# Designing a minibinder against a Xanthobacter anti-sigma factor antagonist

The site on this Xanthobacter anti-sigma factor antagonist poses a problem of mixed chemistry. Its helices display leucine, isoleucine and valine alongside arginine, lysine and aspartate, so a binder must cover greasy surface while leaving charged groups paired or in water. All structures and binding effects here are computed estimates, and only experiments could confirm them.

Target sequence: MKIEKKSLGPDLVLVVLDGRLDIGGAAQVEPEFKAACAEAQVLLVDLSGTPFMASIGIRLLLAGAKGLHRKGGVMRLFACDPQVEKVLRATGVDQLVSIYGTRDEALAVAGVSPASPTAT

Starting binder, 77 residues: SLRRILGMLVRLMMALEDGDPDLARIKREAREQLRGIPRRRLRRLIREQVRFFMGAGPDDPAANRQIAQMEDAIFGN

This is the structural model for those sequences.
């Protein structure tokens, strides 16, 4: 399980999760994932490389989303594996964290152009 | 809708688990949003959600405590 964090501008952070978000995977990425949530106002989470998500992984995302919400920020998920998306919707998590098909769709909702670097 | 109910239950579950300073408001919102749903149906949904998120079987004491807290928050005083 690997995590990559990229700043796309002031308060706009992209996190790429690559691997299974199970007990071991969640533990491996938790420190950097929490740091990304603390750094961001808008956190984009690329799930294209995450073929499986256990309940502990979902709870990690929810904890991050809650922390963002408390400071007026938001978490947006995109590029979910169909089975992962099915679980997130079946458990009602999609009511707390928005899910988009692509990075561009997630960026457009945040009011940020897909190709626009933020200089501020 | 079922997903809205489940989402509210998850939000309440998280608030109870971490001692959210807005817990009183979240409880009121849960009671409002869940109004009119049969108590038996809500009890079943609460059990299923808590067990899923804790990875717990039917006799897990920690899960049973969480379920009781959720039921008290929604149905209690």
């Amino acid at each position: 399980m690997k995590i990559e964090k990229k700043s796309l501008g002031p308060d706009l952070v992209l996190v790429v999760l690559d691997g299974r978000l199970d007990i071991g995977g969640a533990a491996q990425v938790e420190p950097e994932f929490k740091a990304a949530c603390a750094e961001a106002q808008v956190l984009l989470v690329d799930l294209s490389g995450t073929p499986f998500m256990a309940s502990i992984g979902i709870r990690l995302l929810l904890a991050g989303a809650k922390g963002l919400h408390r400071k007026g920020g938001v978490m947006r998920l995109f590029a979910c594996d169909p089975q992962v998306e099915k679980v997130l919707r079946a458990t009602g998590v999609d009511q707390l964290v928005s899910i988009y098909g692509t990075r561009d769709e997630a960026l457009a909702v945040a009011g940020v152009s897909p190709a626009s670097p933020t200089a501020t | 809708s079922l997903r809205r109910i489940l989402g509210m239950l998850v939000r309440l579950m998280m608030a109870l688990e971490d001692g959210d300073p807005d817990l009183a408001r979240i409880k009121r919102e849960a009671r409002e949003q869940l109004r009119g749903i049969p108590r038996r149906r809500l009890r079943r949904l609460i059990r299923e959600q808590v067990r899923f998120f804790m990875g717990a079987g039917p006799d897990d004491p920690a899960a049973n405590r969480q379920i009781a807290q959720m039921e008290d928050a929604i149905f209690g005083n």

The binder meets the site mainly through helices 1 and 3. Every swap is in the binder, and each mutant is built from and compared with the incumbent, the best design so far.

## E48F

Binder Glu48, in helix 3, makes no lasting contact with the target. The calculation disfavors replacing it with phenylalanine. The ring finds no partner either. Binder Met14 shifts from target Ala63 to Lys66, but the contacts offer no clear explanation.

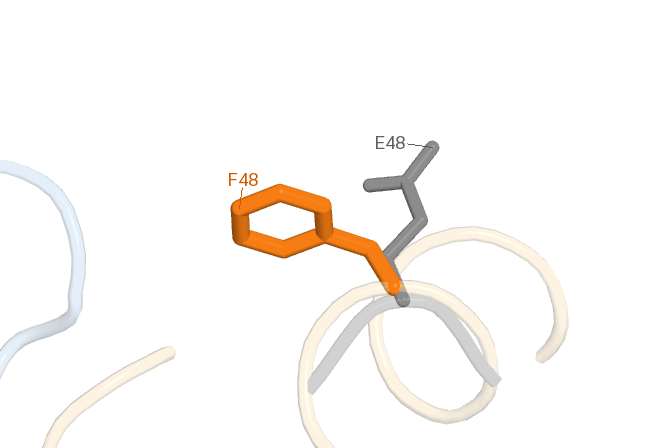
E48F, with no target residue near enough to draw; close-ups show old side chains in gray, new ones in orange and target residues in blue. Here and below, any dashes link polar atoms that lie close in one sampled model; the text follows the consensus of the predictions, so the two can differ.

## R3Y + F53Y

Binder Arg3, in helix 1, forms a salt bridge with target Asp94 and lies against Arg89 and Gln95. Binder Phe53, in helix 3, nestles among target Ile58, Arg59, Leu62, Thr91 and Val93. The pair is computed to be strongly unfavorable, and no reliable binding mode emerges. Burying a tyrosine hydroxyl in a largely nonpolar pocket may be costly, though the lost salt bridge could also matter.

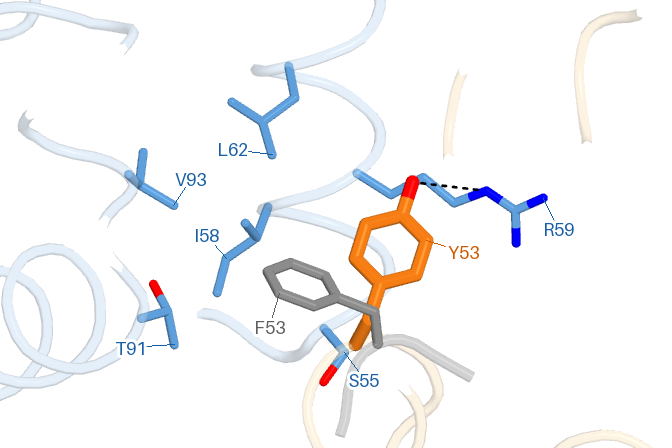
F53Y among target Ile58, Arg59, Leu62, Thr91 and Val93.

## R4E + V10L + D18E

Along binder helix 1, Arg4 grazes target Gln95, Val10 touches target Leu62 and Leu96, and Asp18 pairs with target Lys66. This mutant is disfavored by the calculation. Leu10 adds target Val93 and Glu18 keeps the salt bridge, but binder Phe53 loses Val93 and binder Gln49 loses its hydrogen bond to the target Thr91 backbone. Leucine may crowd its neighbors, although its effect is not isolated.

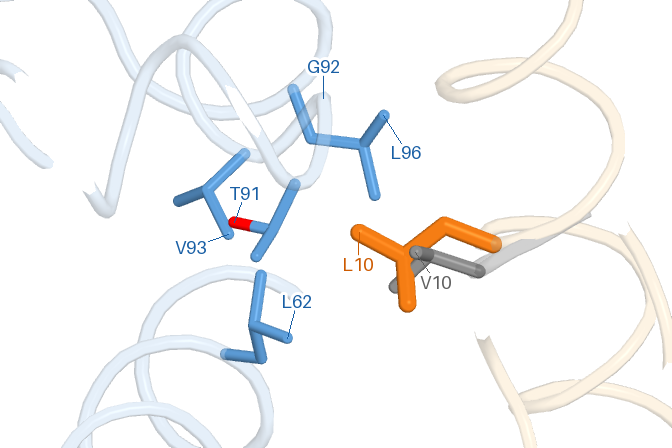
V10L beside target Leu62, Val93 and Leu96.

## L6V + A15V + D20N

Binder Leu6 rests on target Thr91, and binder Ala15, also in helix 1, brushes target Lys66. In the following loop, Asp20 forms salt bridges with target Lys66 and Arg70. The calculation strongly disfavors the combination and cannot place the binder with confidence. Neutralizing Asp20 is a plausible cause, but either valine could contribute.

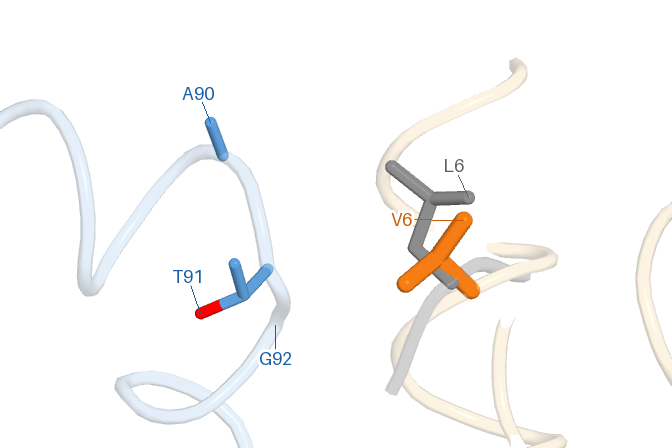
L6V near target Ala90, Thr91 and Gly92.

## R3N + G7H + F52T

Binder Arg3 pairs with target Asp94, while Gly7 of helix 1 skims target Gly92, Gln95 and Leu96. Phe52 of binder helix 3 covers target Ser55, Ile58 and Thr91. Together the swaps are computed to be highly unfavorable. The complex becomes uncertain, perhaps because a charge and a ring disappear just as bulk arrives at a close approach.

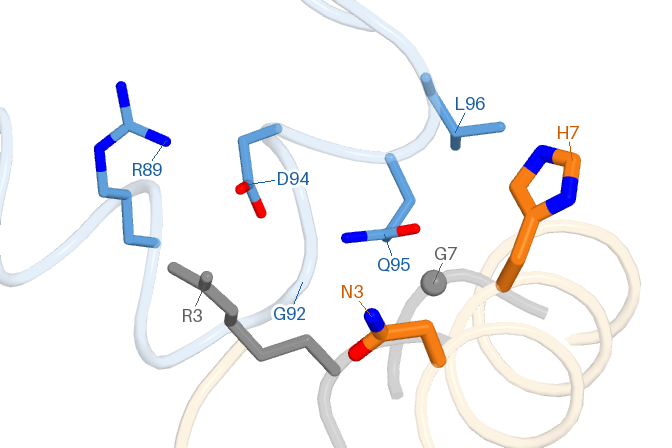
G7H and R3N with target Arg89, Gly92, Asp94, Gln95 and Leu96.

## L6K

Leu6 of binder helix 1 leans on target Thr91. Lysine here is favored by the calculation, and this mutant becomes the incumbent. Lys6 keeps the Thr91 contact and adds a hydrogen bond to the backbone of target Ala90. Its methylene chain probably stands in for leucine while its amine reaches a carbonyl oxygen that a hydrocarbon cannot satisfy.

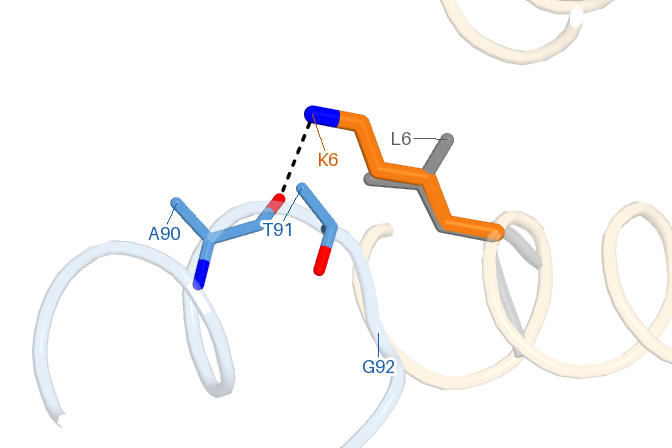
L6K beside target Ala90, Thr91 and Gly92.

## Q49L + F53Q + G55Q

In binder helix 3, Gln49 hydrogen-bonds to the target Thr91 backbone and Phe53 contacts target Ile58, Arg59, Thr91 and Val93. Gly55, in the next binder loop, grazes target Ser55. The calculation heavily disfavors this mutant, leaving no trustworthy pose. Putting an amide in the greasy pocket while removing a hydrogen bond likely mismatches both spots.

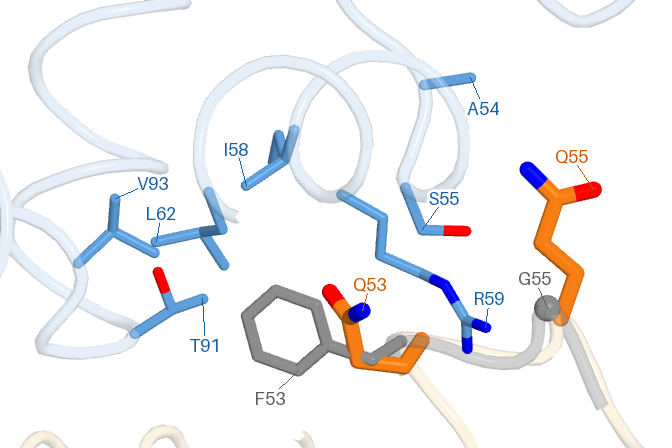
F53Q and G55Q laid onto the earlier design's pose, near target Ser55, Ile58, Arg59 and Val93.

## G7Q

Binder Gly7 sits at the edge of contact with target Gly92, Gln95 and Leu96. Glutamine is computed to be strongly unfavorable, with no dependable placement of the binder. This lone swap suggests that helix 1 passes too close to admit a long side chain, which also fits the earlier mutant containing histidine.

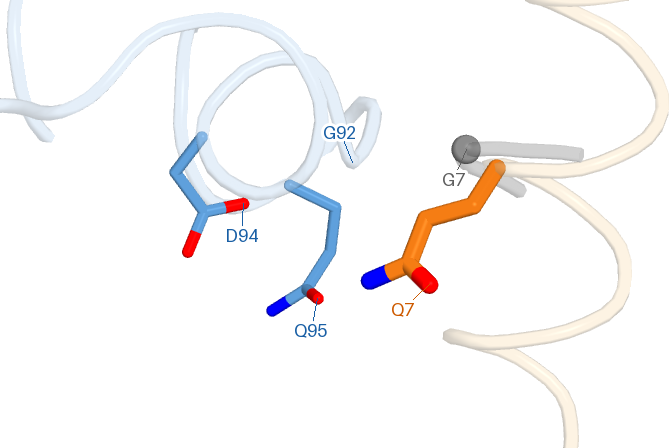
G7Q facing target Gly92, Asp94 and Gln95.

## V10I + I37V

In the incumbent, binder Val10 touches target Leu96, while binder Ile37 occupies a loop without steady target contact. The calculation favors the pair, and both swaps carry forward. Ile10 reaches target Leu62, Val93 and Leu96, and Val37 stays unengaged. Binder Met14 gains target Lys66, while binder Phe53 loses target Thr91.

Fuller nonpolar packing is the likely benefit, though neither swap is tested alone. Leucine reaches the same residues in a disfavored mutant, so either branching matters or the accompanying swaps make the difference.

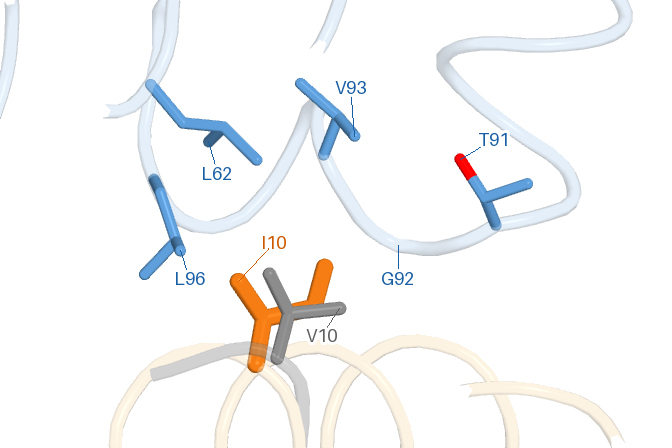
V10I against target Leu62, Val93 and Leu96.

## A24E + Q69E

Binder Ala24 in helix 2 and Gln69 in helix 4 both lack stable target contacts. The computed outcome is essentially neutral, so the incumbent stays. Neither glutamate engages the target, suggesting that negative charge away from the site adds little.

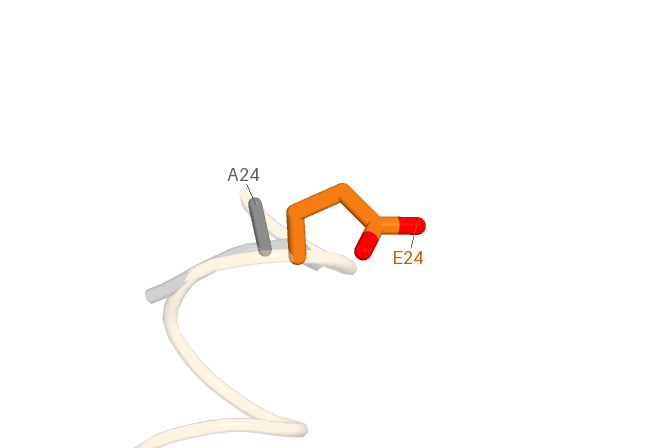
A24E, with no target residue close enough to show.

## Q69E

Here binder Gln69, which has no target partner, changes alone. The calculation is about indifferent, and the swap is not kept. Glu69 is likewise unpaired, consistent with a position outside the interface.

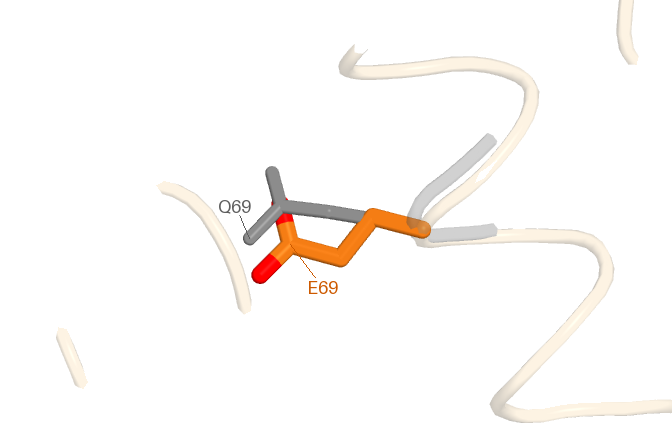
Q69E, with no target residue within drawing range.

## E17D

Glu17 of binder helix 1 forms a salt bridge with target Arg59. Shortening it to aspartate is computed to make little difference, and the incumbent stands. Asp17 has no steady contact, so the direct bridge appears dispensable, at least while a small acidic residue remains.

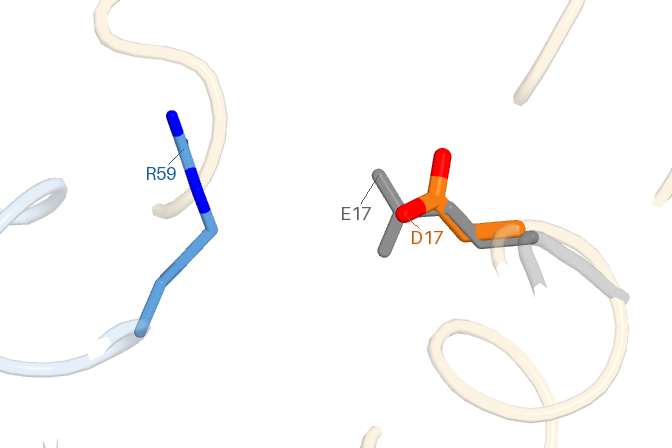
E17D near target Arg59.

## R3E + K6M + D20Y

Binder Arg3 pairs with target Asp94 near the like-charged Arg89, binder Lys6 bonds to the target Ala90 backbone, and binder Asp20 bridges target Lys66 and Arg70. These swaps are sharply disfavored by the calculation, and no convincing complex results. Each removes the chemistry behind a polar link, probably outweighing any relief of repulsion from Arg89.

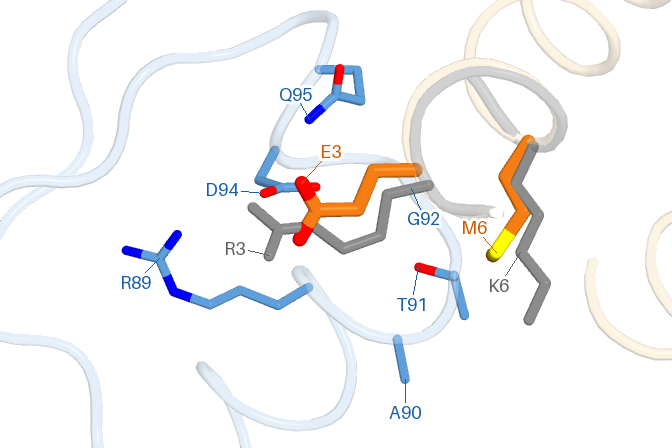
R3E and K6M laid onto the earlier design's pose, with target Arg89, Ala90, Thr91 and Asp94.

## M14H

Met14 of binder helix 1 lies across target Leu62 and Lys66. Histidine is computed to be very unfavorable. It retains Leu62 but loses Lys66. A rigid, polar ring presumably follows this surface less well than flexible, nonpolar methionine.

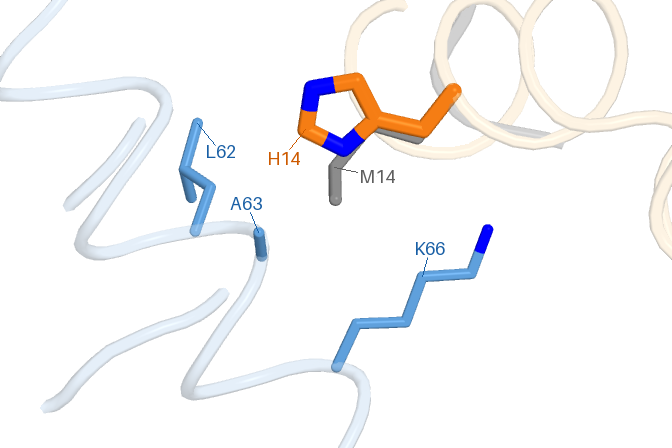
M14H beside target Leu62, Ala63 and Lys66.

## M14R + F53Y

Binder Met14 and Phe53 both touch target Leu62, with Phe53 also meeting target Ile58, Arg59 and Val93. The calculation strongly disfavors changing them together and yields no reliable pose. Both swaps bring polar groups to the greasy center, and arginine may also repel target Lys66. Tyrosine again comes with another swap, so its own cost is unknown.

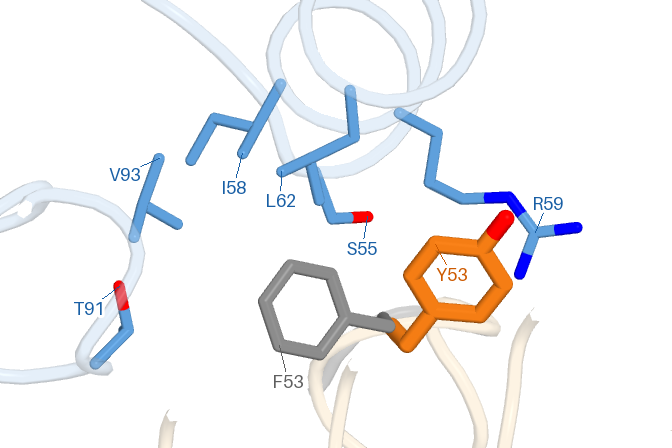
F53Y laid onto the earlier design's pose, among target Ile58, Arg59, Leu62 and Val93.

## E17L + F52N

Binder Glu17 pairs with target Arg59. Binder Phe52 covers target Ser55, Ile58 and Thr91 and makes a backbone hydrogen bond to Ser55. This mutant is computed to be highly unfavorable. Leu17 rests against Arg59, while Asn52 only grazes target Ala90 and Thr91.

The interface also rearranges: binder Lys6 loses Ala90 and Thr91, and binder Met14 and Asp18 pick up Arg59. Losing the ring may unseat the binder, though the missing charge at position 17 could share the blame.

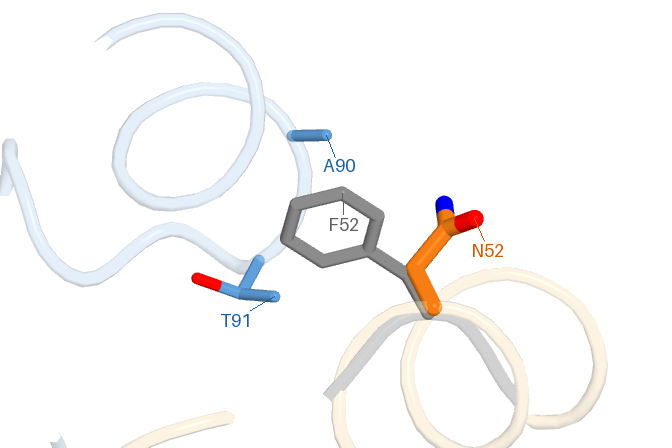
F52N near target Ala90 and Thr91, with the old binder laid onto the new pose.

## R51Y + G55D + Q66M

Binder Arg51 in helix 3 and Gln66 in helix 4 have no persistent target contacts, and binder Gly55 brushes target Ser55. The trio is computed to be favorable and joins the incumbent. Tyr51 and Met66 stay off the target and Asp55 still only brushes Ser55, but binder Phe53 regains target Thr91. A subtle repositioning of helix 3 is possible, though the contacts do not reveal which swap matters.

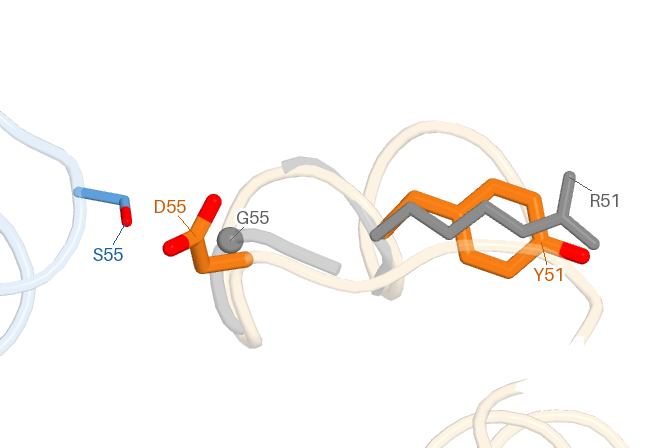
G55D and R51Y with target Ser55.

## E17W

Binder Glu17 still holds its salt bridge to target Arg59. Tryptophan is strongly disfavored by the calculation. The indole lies against Arg59, and binder Ile10 gains target Gly92. Since aspartate gives up the bridge without penalty, the likelier cost is added hydrophobic bulk or the loss of negative charge near a basic surface.

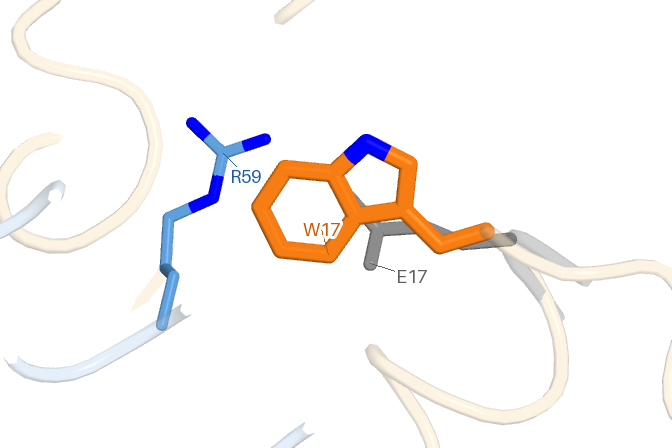
E17W beside target Arg59.

## The resulting design and what the target wants

The best design overall carries L6K + V10I + I37V + R51Y + G55D + Q66M. The calculation favors it over the start by a wide margin and models its interface with confidence.

Final sequence: SLRRIKGMLIRLMMALEDGDPDLARIKREAREQLRGVPRRRLRRLIREQVYFFMDAGPDDPAANRMIAQMEDAIFGN

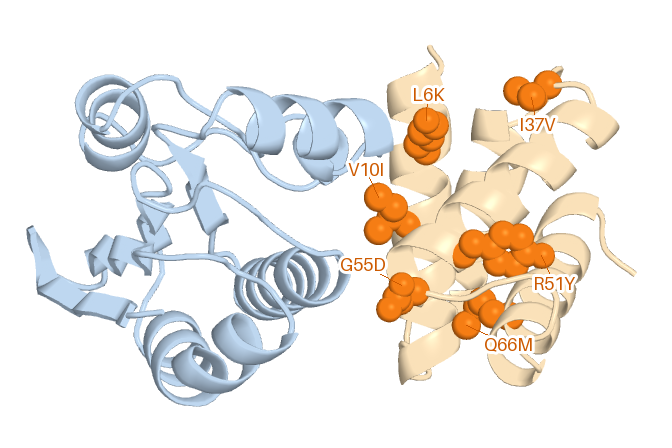
The whole final complex, with the target in pale blue, the binder in pale orange and side chains that differ from the start as orange spheres.

The predictions favor a nonpolar center. Binder Phe52 and Phe53 cover the region around target Ile58 and Thr91, while binder Ile10 and Met14 together span target Leu62, Val93 and Leu96. Glycine at binder position 7 appears to allow a close approach.

Around that center, the favored design supplies matched polar groups. Binder Lys6 and Gln49 bond to the target backbone at Ala90 and Thr91, binder Arg3 pairs with target Asp94, and acids at binder positions 17, 18 and 20 face target Arg59, Lys66 and Arg70. Lys6 has the clearest individual support, and either acid serves at position 17.

Single swaps argue against glutamine at binder position 7, histidine at 14, tryptophan at 17 and phenylalanine at 48. Combined swaps suggest, less directly, avoiding polar replacements for Phe52 or Phe53 and preserving the charges of Arg3 and Asp20.